# Nanobody substitutions against a bacterial antibiotic biosynthesis monooxygenase

Target, a bacterial antibiotic biosynthesis monooxygenase: MSQIAIIVEFQLEPGKQAQFEKLIRAHAERSLKEEKGCLRFEVLQAIDSDGSLIADCIWLTELYESAEAVKEHEDSPRMPILGEAIGSLVANKRLIKAAII

Starting nanobody, numbered sequentially rather than by an antibody scheme: EVQLVESGGGLVQAGGSLRLSCVASGIDIEGDFMAWYRQPPGNERDWVATIEGSDTDYADSVKGRFTVSRDNAKNTLYLQMNSLEPEDTATYYCWDYEEMIWGQGTLVTVSS

Computed backbone of the complex, before any changes:
């Protein structure tokens, strides 16, 4: 049974980062607290090669104990409601799902 | 049953003011992460203002004109809207993070 990593890149609409960060940090904390299969959930501020902040770009790195744990996360009743609260904050989203080898 | 009920919307001329109320029942909102969102006609819900504890934050388009506040004794969240503009026309929604619920919305129409 492989652990599953999820990496998400969010490109945010201008001026929306403060609200997005508050929501996603709360979501990360709650996922770690309430979902036994959620092993890691980190919220990252994108930086460029010289260490300068890349505005409006937030990354998530998540680790789940199994594909079943990912499904429990994705099927949570909170997810569609969270989606409504973040929808207009996000310009673009890229999600990568990968098994640990 | 947990509910959020917005009120105070209506028709107002540009330059005017309104205060929206969001009365919560079934939950104590003291300290909660709560927000106001608005949905302009034909558009998606968009963030307006947030309060968590005493910390507040605003969308750029309303900063300086709108003020979010909370009265713990009345279990009520407020949005004071000043210097209203036609682009502020929308249905305004109260949102509570802890319960992950929206209110039913209250319509604000700003006429020129």
């Amino acid at each position: 049974m492989s652990q599953i990593a999820i990496i998400v890149e969010f490109q945010l609409e201008p001026g929306k980062q403060a609200q997005f960060e508050k929501l996603i940090r709360a979501h990360a904390e709650r996922s770690l607290k309430e979902e036994k299969g959620c092993l890691r959930f980190e919220v990252l501020q994108a930086i460029d090669s010289d260490g300068s902040l890349i505005a409006d770009c937030i990354w998530l790195t998540e680790l789940y104990e199994s594909a079943e744990a990912v499904k429990e996360h994705e099927d949570s009743p909170r997810m569609p409601i969270l989606g409504e609260a973040i929808g207009s904050l996000v310009a673009n989203k890229r999600l990568i799902k990968a098994a640990i080898i | 049953e947990v509910q959020l009920v917005e009120s105070g919307g209506g028709l107002v001329q540009a330059g005017g003011s309104l205060r929206l109320s969001c009365v919560a029942s079934g939950i104590d909102i003291e300290g909660d992460f709560m927000a106001w969102y608005r949905q302009p006609p034909g558009n998606e819900r968009d963030w307006v203002a947030t309060i968590e504890g005493s910390d507040t934050d605003y969308a750029d388009s309303v900063k300086g004109r709108f003020t979010v506040s909370r009265d713990n004794a009345k279990n009520t969240l407020y949005l004071q809207m000043n210097s209203l503009e036609p682009e502020d026309t929308a249905t305004y929604y109260c949102w509570d993070y802890e319960e992950m619920i929206w209110g039913q919305g209250t319509l604000v129409t700003v006429s020129s």

Every structure and binding outcome here came from computation, not from experiment.

## CDR3 and CDR2 against the target's helices

Step 1 was Y97L in the binder's CDR3. The tyrosine lay against target A26 and R30 and hydrogen-bonded to the backbone of A26 and H27. Modelled in complex, the variant was seemingly a stronger binder, and it became the working design. Leucine kept only the A26 contact, while elsewhere binder R45 gained packing against target E84 and binder D46 lost a salt bridge to target K16. A compact aliphatic group probably fitted well enough to outweigh the lost bonds.

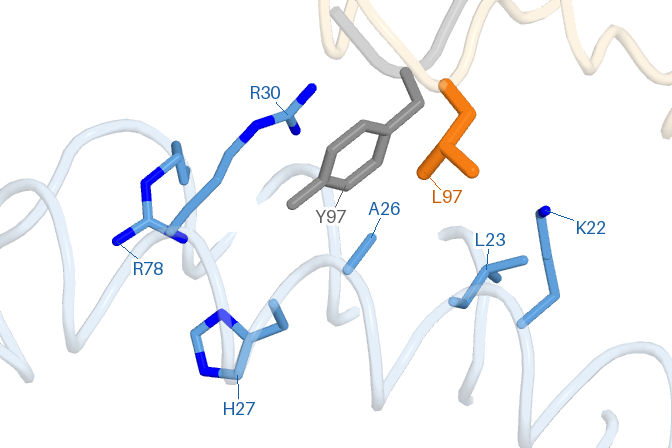
Y97L near target A26, H27 and R30, with the old side chain gray, the new one orange and target residues blue. Here and below, any dashes link polar atoms that lie close in one sampled model; the text goes by what most predictions agree on, which may be fewer bonds.

Step 2 was T50S in CDR2, where threonine hydrogen-bonded to target Q19. The prediction was that the target would be held more tightly, so S50 joined L97 in the working design. Serine made the same bond, leaving the gain unexplained by contacts, though dropping a methyl group may have eased crowding.

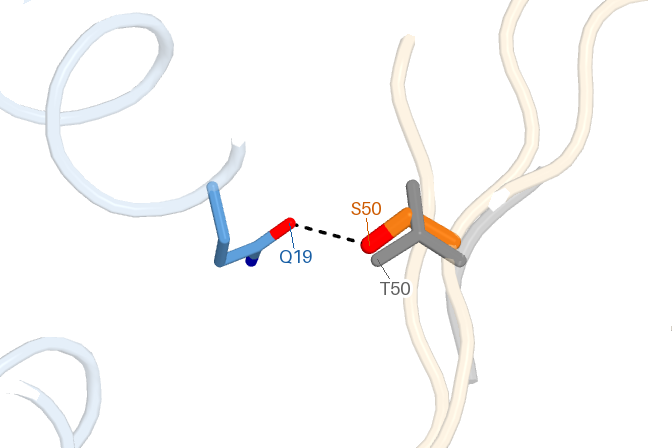
T50S beside target Q19.

Step 3, M100D, replaced a CDR3 methionine nestled among target R30, R78, I81 and L82. The variant was expected to bind far less tightly than the working design. Aspartate formed salt bridges with both arginines and still touched I81, but lost L82. Those ion pairs apparently could not repay the cost of putting a charge on a partly hydrophobic patch.

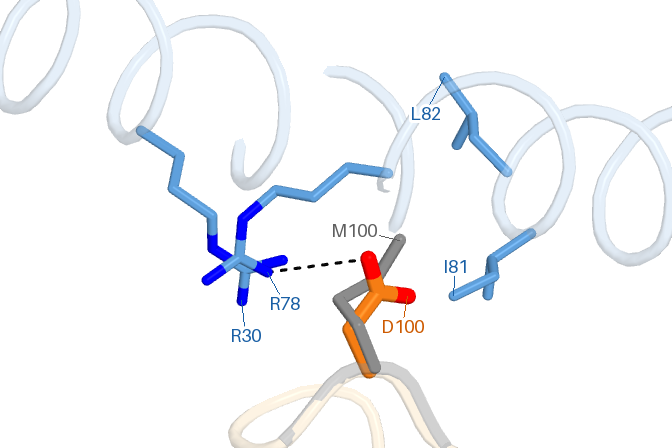
M100D among target R30, R78, I81 and L82.

## The face along target Q19 to A26

Step 4 was F33V in CDR1, whose ring rested on target Q19, K22 and L23. The substitution badly hurt predicted binding. Valine only grazed K22, and was presumably too short to cover this stretch of helix.

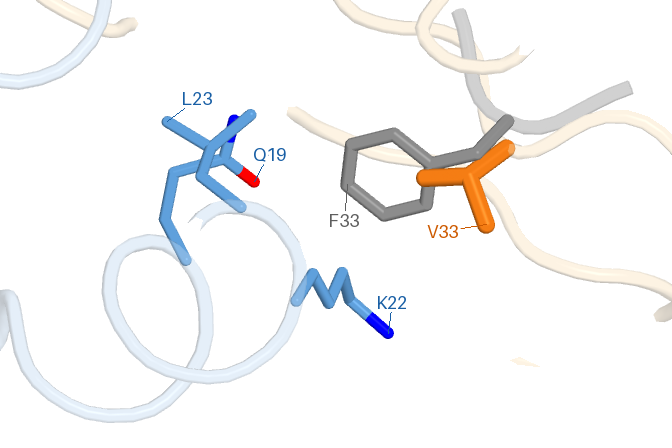
F33V facing target Q19, K22 and L23.

Step 5, S50R, exchanged the serine bonded to target Q19 for arginine. The modelled variant appeared to be a much weaker binder. It could not be placed reliably on the target, so its contacts were unknown. A long cation may simply have been too big for a site that preferred serine to threonine.

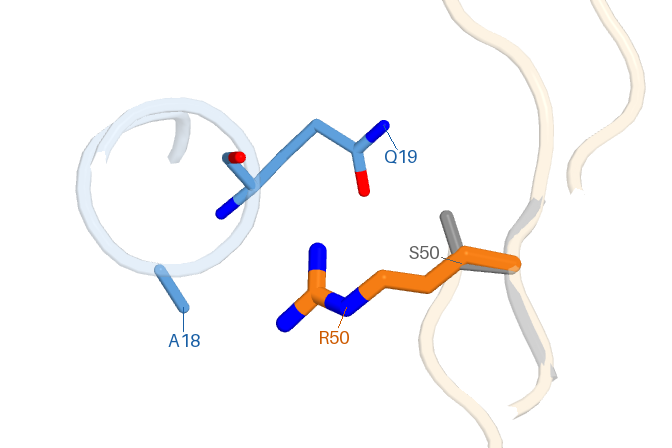
S50R overlaid on the working design's pose, near target A18 and Q19.

Step 6 was L97W, at a leucine that by then touched both K22 and A26 of the target. With this substitution, the computed hold on the target was far weaker. Tryptophan reached A26, H27 and R30, while target K22 switched its salt bridge from binder E52 to D55. The bulky ring may have nudged the whole interface into a poorer arrangement.

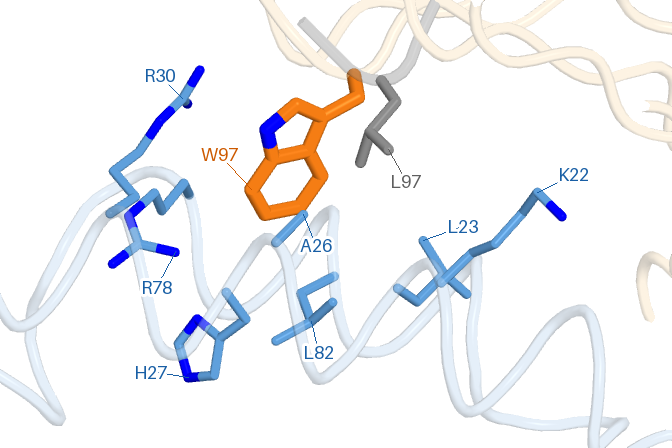
L97W with target K22, A26, H27 and R30.

## CDR3 between the two helical stretches

Step 7, W95M, altered a CDR3 tryptophan that spanned target L23 and A85. The variant was predicted to bind much less tightly than the working design. Methionine retained only A85, and a flexible chain was probably a poor stand-in for a flat, rigid ring.

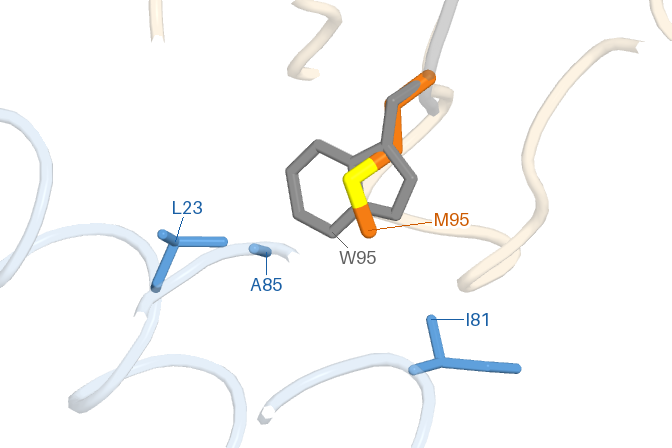
W95M near target L23, I81 and A85.

Step 8 was M100K, again at the methionine contacting target R30, R78, I81 and L82. In the model, this severely hurt binding. No trustworthy arrangement of the complex emerged, but a positive charge between two arginines and beside hydrophobic residues would plausibly be unwelcome.

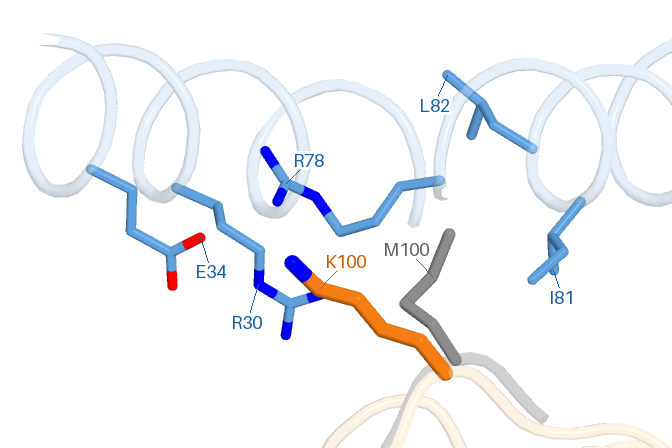
M100K overlaid on the working design's pose, with target R30, E34, R78, I81 and L82.

## The rim and the CDR2 contacts

Step 9 was E98L in CDR3, where the binder's backbone hydrogen-bonded to target R30. The modelled variant seemed about as good a binder, and E98 stayed. Leucine preserved the bond, as might be expected of a main-chain interaction.

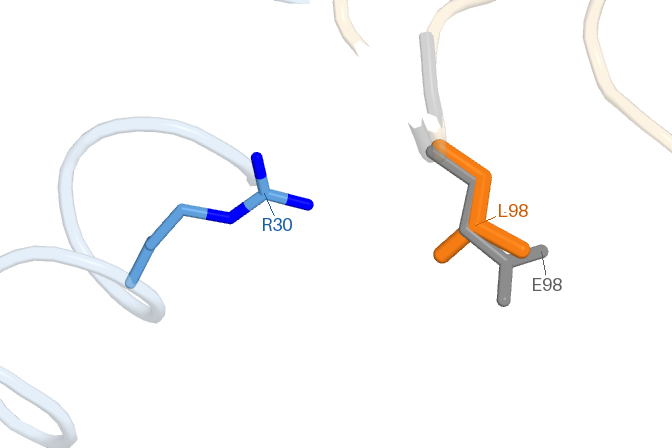
E98L beside target R30.

Step 10, D57N, neutralized a CDR2 aspartate that just brushed target A18. The target was predicted to be held about equally tightly, so D57 remained. Asparagine made the same marginal contact, suggesting that this charge mattered little.

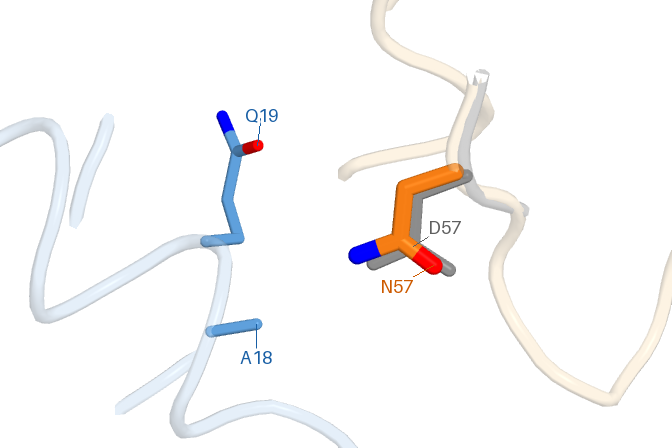
D57N near target A18 and Q19.

Step 11 was S50D, at the binder serine that hydrogen-bonded to target Q19. The variant was expected to bind far more weakly than the working design. Aspartate traded Q19 for a salt bridge with target K22, and binder Y37 lost its own bond to Q19. Disturbing that polar network likely cost more than the ion pair returned.

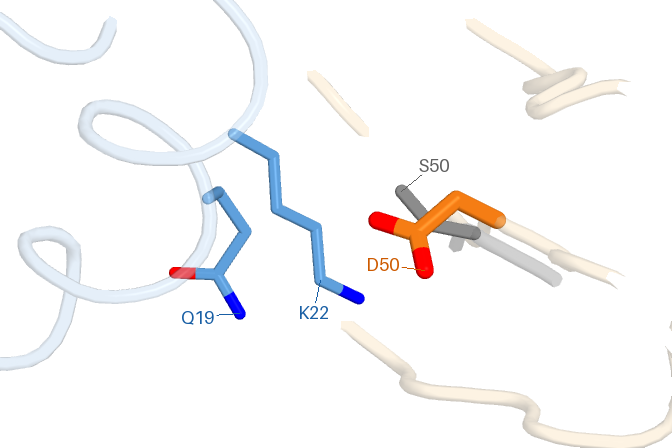
S50D with target Q19 and K22.

Step 12, E98D, shortened the glutamate whose backbone bonded to target R30. The change was roughly neutral for computed binding and was not kept. Aspartate only skimmed R30, and the salt bridge from binder R45 to target E84 disappeared, so neither interaction seemed essential.

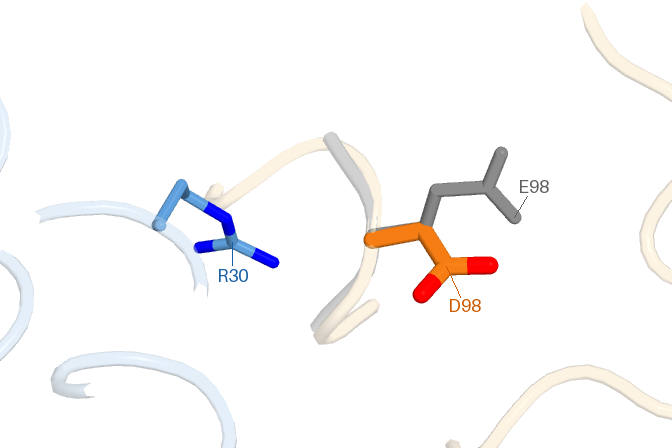
E98D beside target R30.

## The hydrophobic contacts of CDR1 and CDR3

Step 13 was F33L, replacing the ring that covered target Q19, K22 and L23. In the modelled complex, it looked like a far weaker binder. Leucine held on to K22 alone. Together with the valine result, this suggested that the site needed the ring's breadth as well as its hydrophobicity.

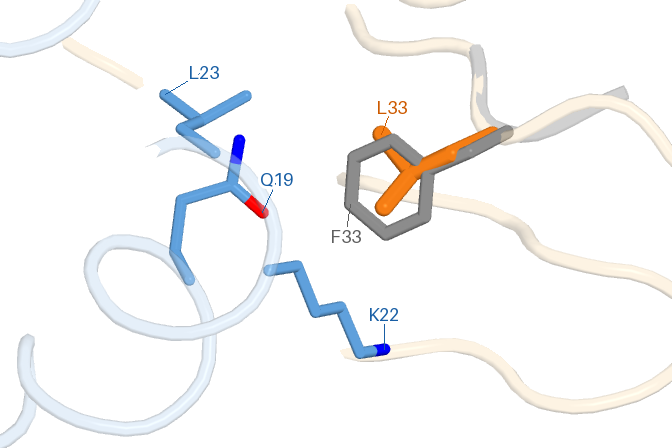
F33L facing target Q19, K22 and L23.

Step 14, M100Y, put a ring where methionine met target R30, R78, I81 and L82. The predicted grip on the target was about the same, and M100 stayed. Tyrosine kept all but R30. Unlike aspartate or lysine, it offered a large uncharged surface, which was probably what this patch required.

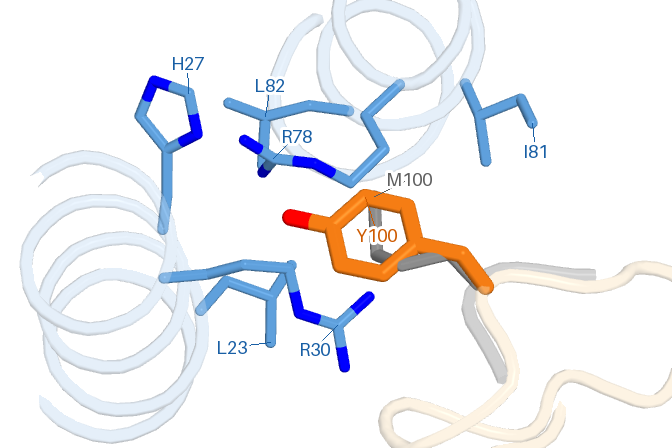
M100Y among target R30, R78, I81 and L82.

Step 15 was L97F, at the leucine lying against target K22 and A26. The variant was computed to bind much less tightly than the working design. Phenylalanine contacted A26 and H27, and target K22 left binder E52 for D55 and D57. This echoed tryptophan, and since leucine had also beaten tyrosine, aromatic rings seemed the wrong shape here.

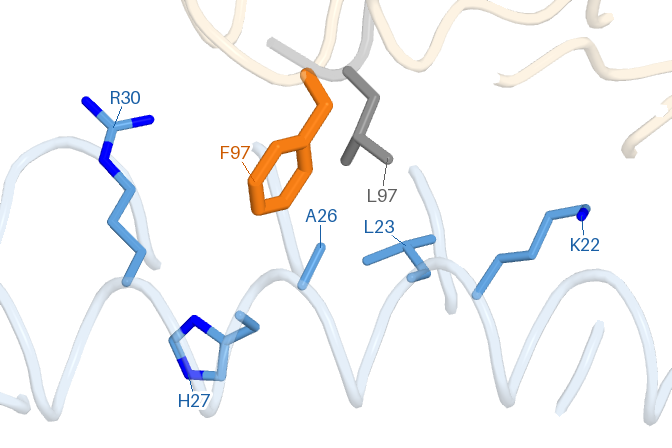
L97F with target K22, A26 and H27.

Step 16, W95F, shrank the ring system that bridged target L23 and A85. The substitution helped predicted binding and entered the working design. Phenylalanine made only light contact with L23, I81 and A85, but binder L97 now reached target L23. That contact had also appeared with W95M, so it could not explain the gain alone. Perhaps the smaller ring relieved crowding while keeping a rigidity that methionine lacked.

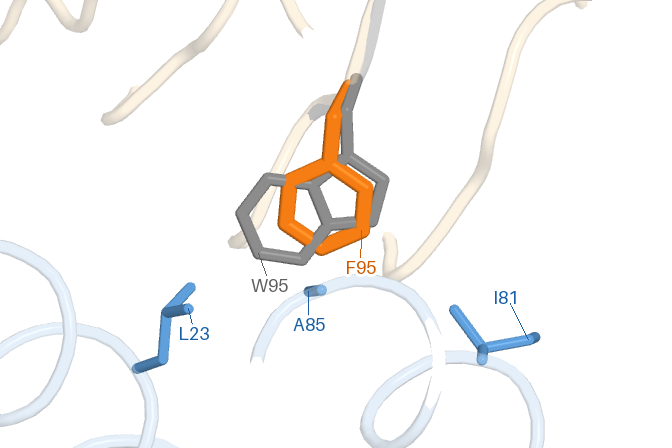
W95F near target L23, I81 and A85.

## The whole interface

The best design carried T50S, W95F and Y97L. It had a confidently modelled interface and was predicted to bind far better than the starting nanobody.

Final sequence: EVQLVESGGGLVQAGGSLRLSCVASGIDIEGDFMAWYRQPPGNERDWVASIEGSDTDYADSVKGRFTVSRDNAKNTLYLQMNSLEPEDTATYYCFDLEEMIWGQGTLVTVSS

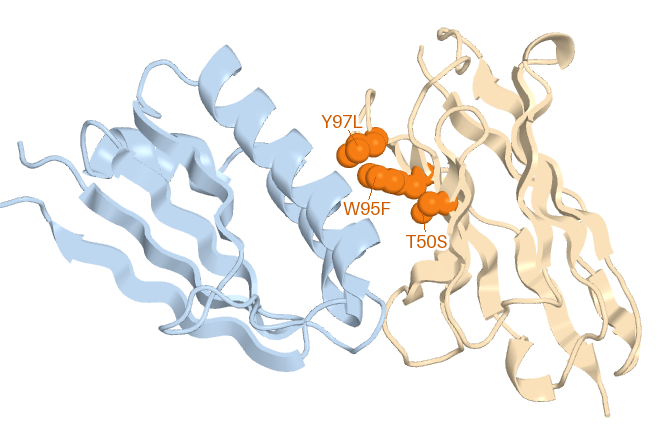
The final complex, with the target pale blue, the binder pale orange and the side chains from T50S, W95F and Y97L as orange spheres.

The predictions favored closely sized, uncharged side chains against the target's helices. On the binder, that meant phenylalanine at 33 over target Q19 and K22, leucine at 97 against target K22, L23 and A26, and phenylalanine at 95. Position 100 suited methionine or tyrosine beside target I81 and L82, and position 50 suited a small serine bonded to target Q19.

Binder framework residues Y37, E44 to W47 and W102 supplied much of the remaining interface, chiefly with target Q19, E84, A85 and S88, while binder E52 paired with target K22. None of these was varied. Binder positions 57 and 98 tolerated the substitutions tried.

The predictions disfavored charges at binder positions 50 and 100, even when salt bridges formed, as well as aromatic rings at 97 and loss of the ring at 33 or 95.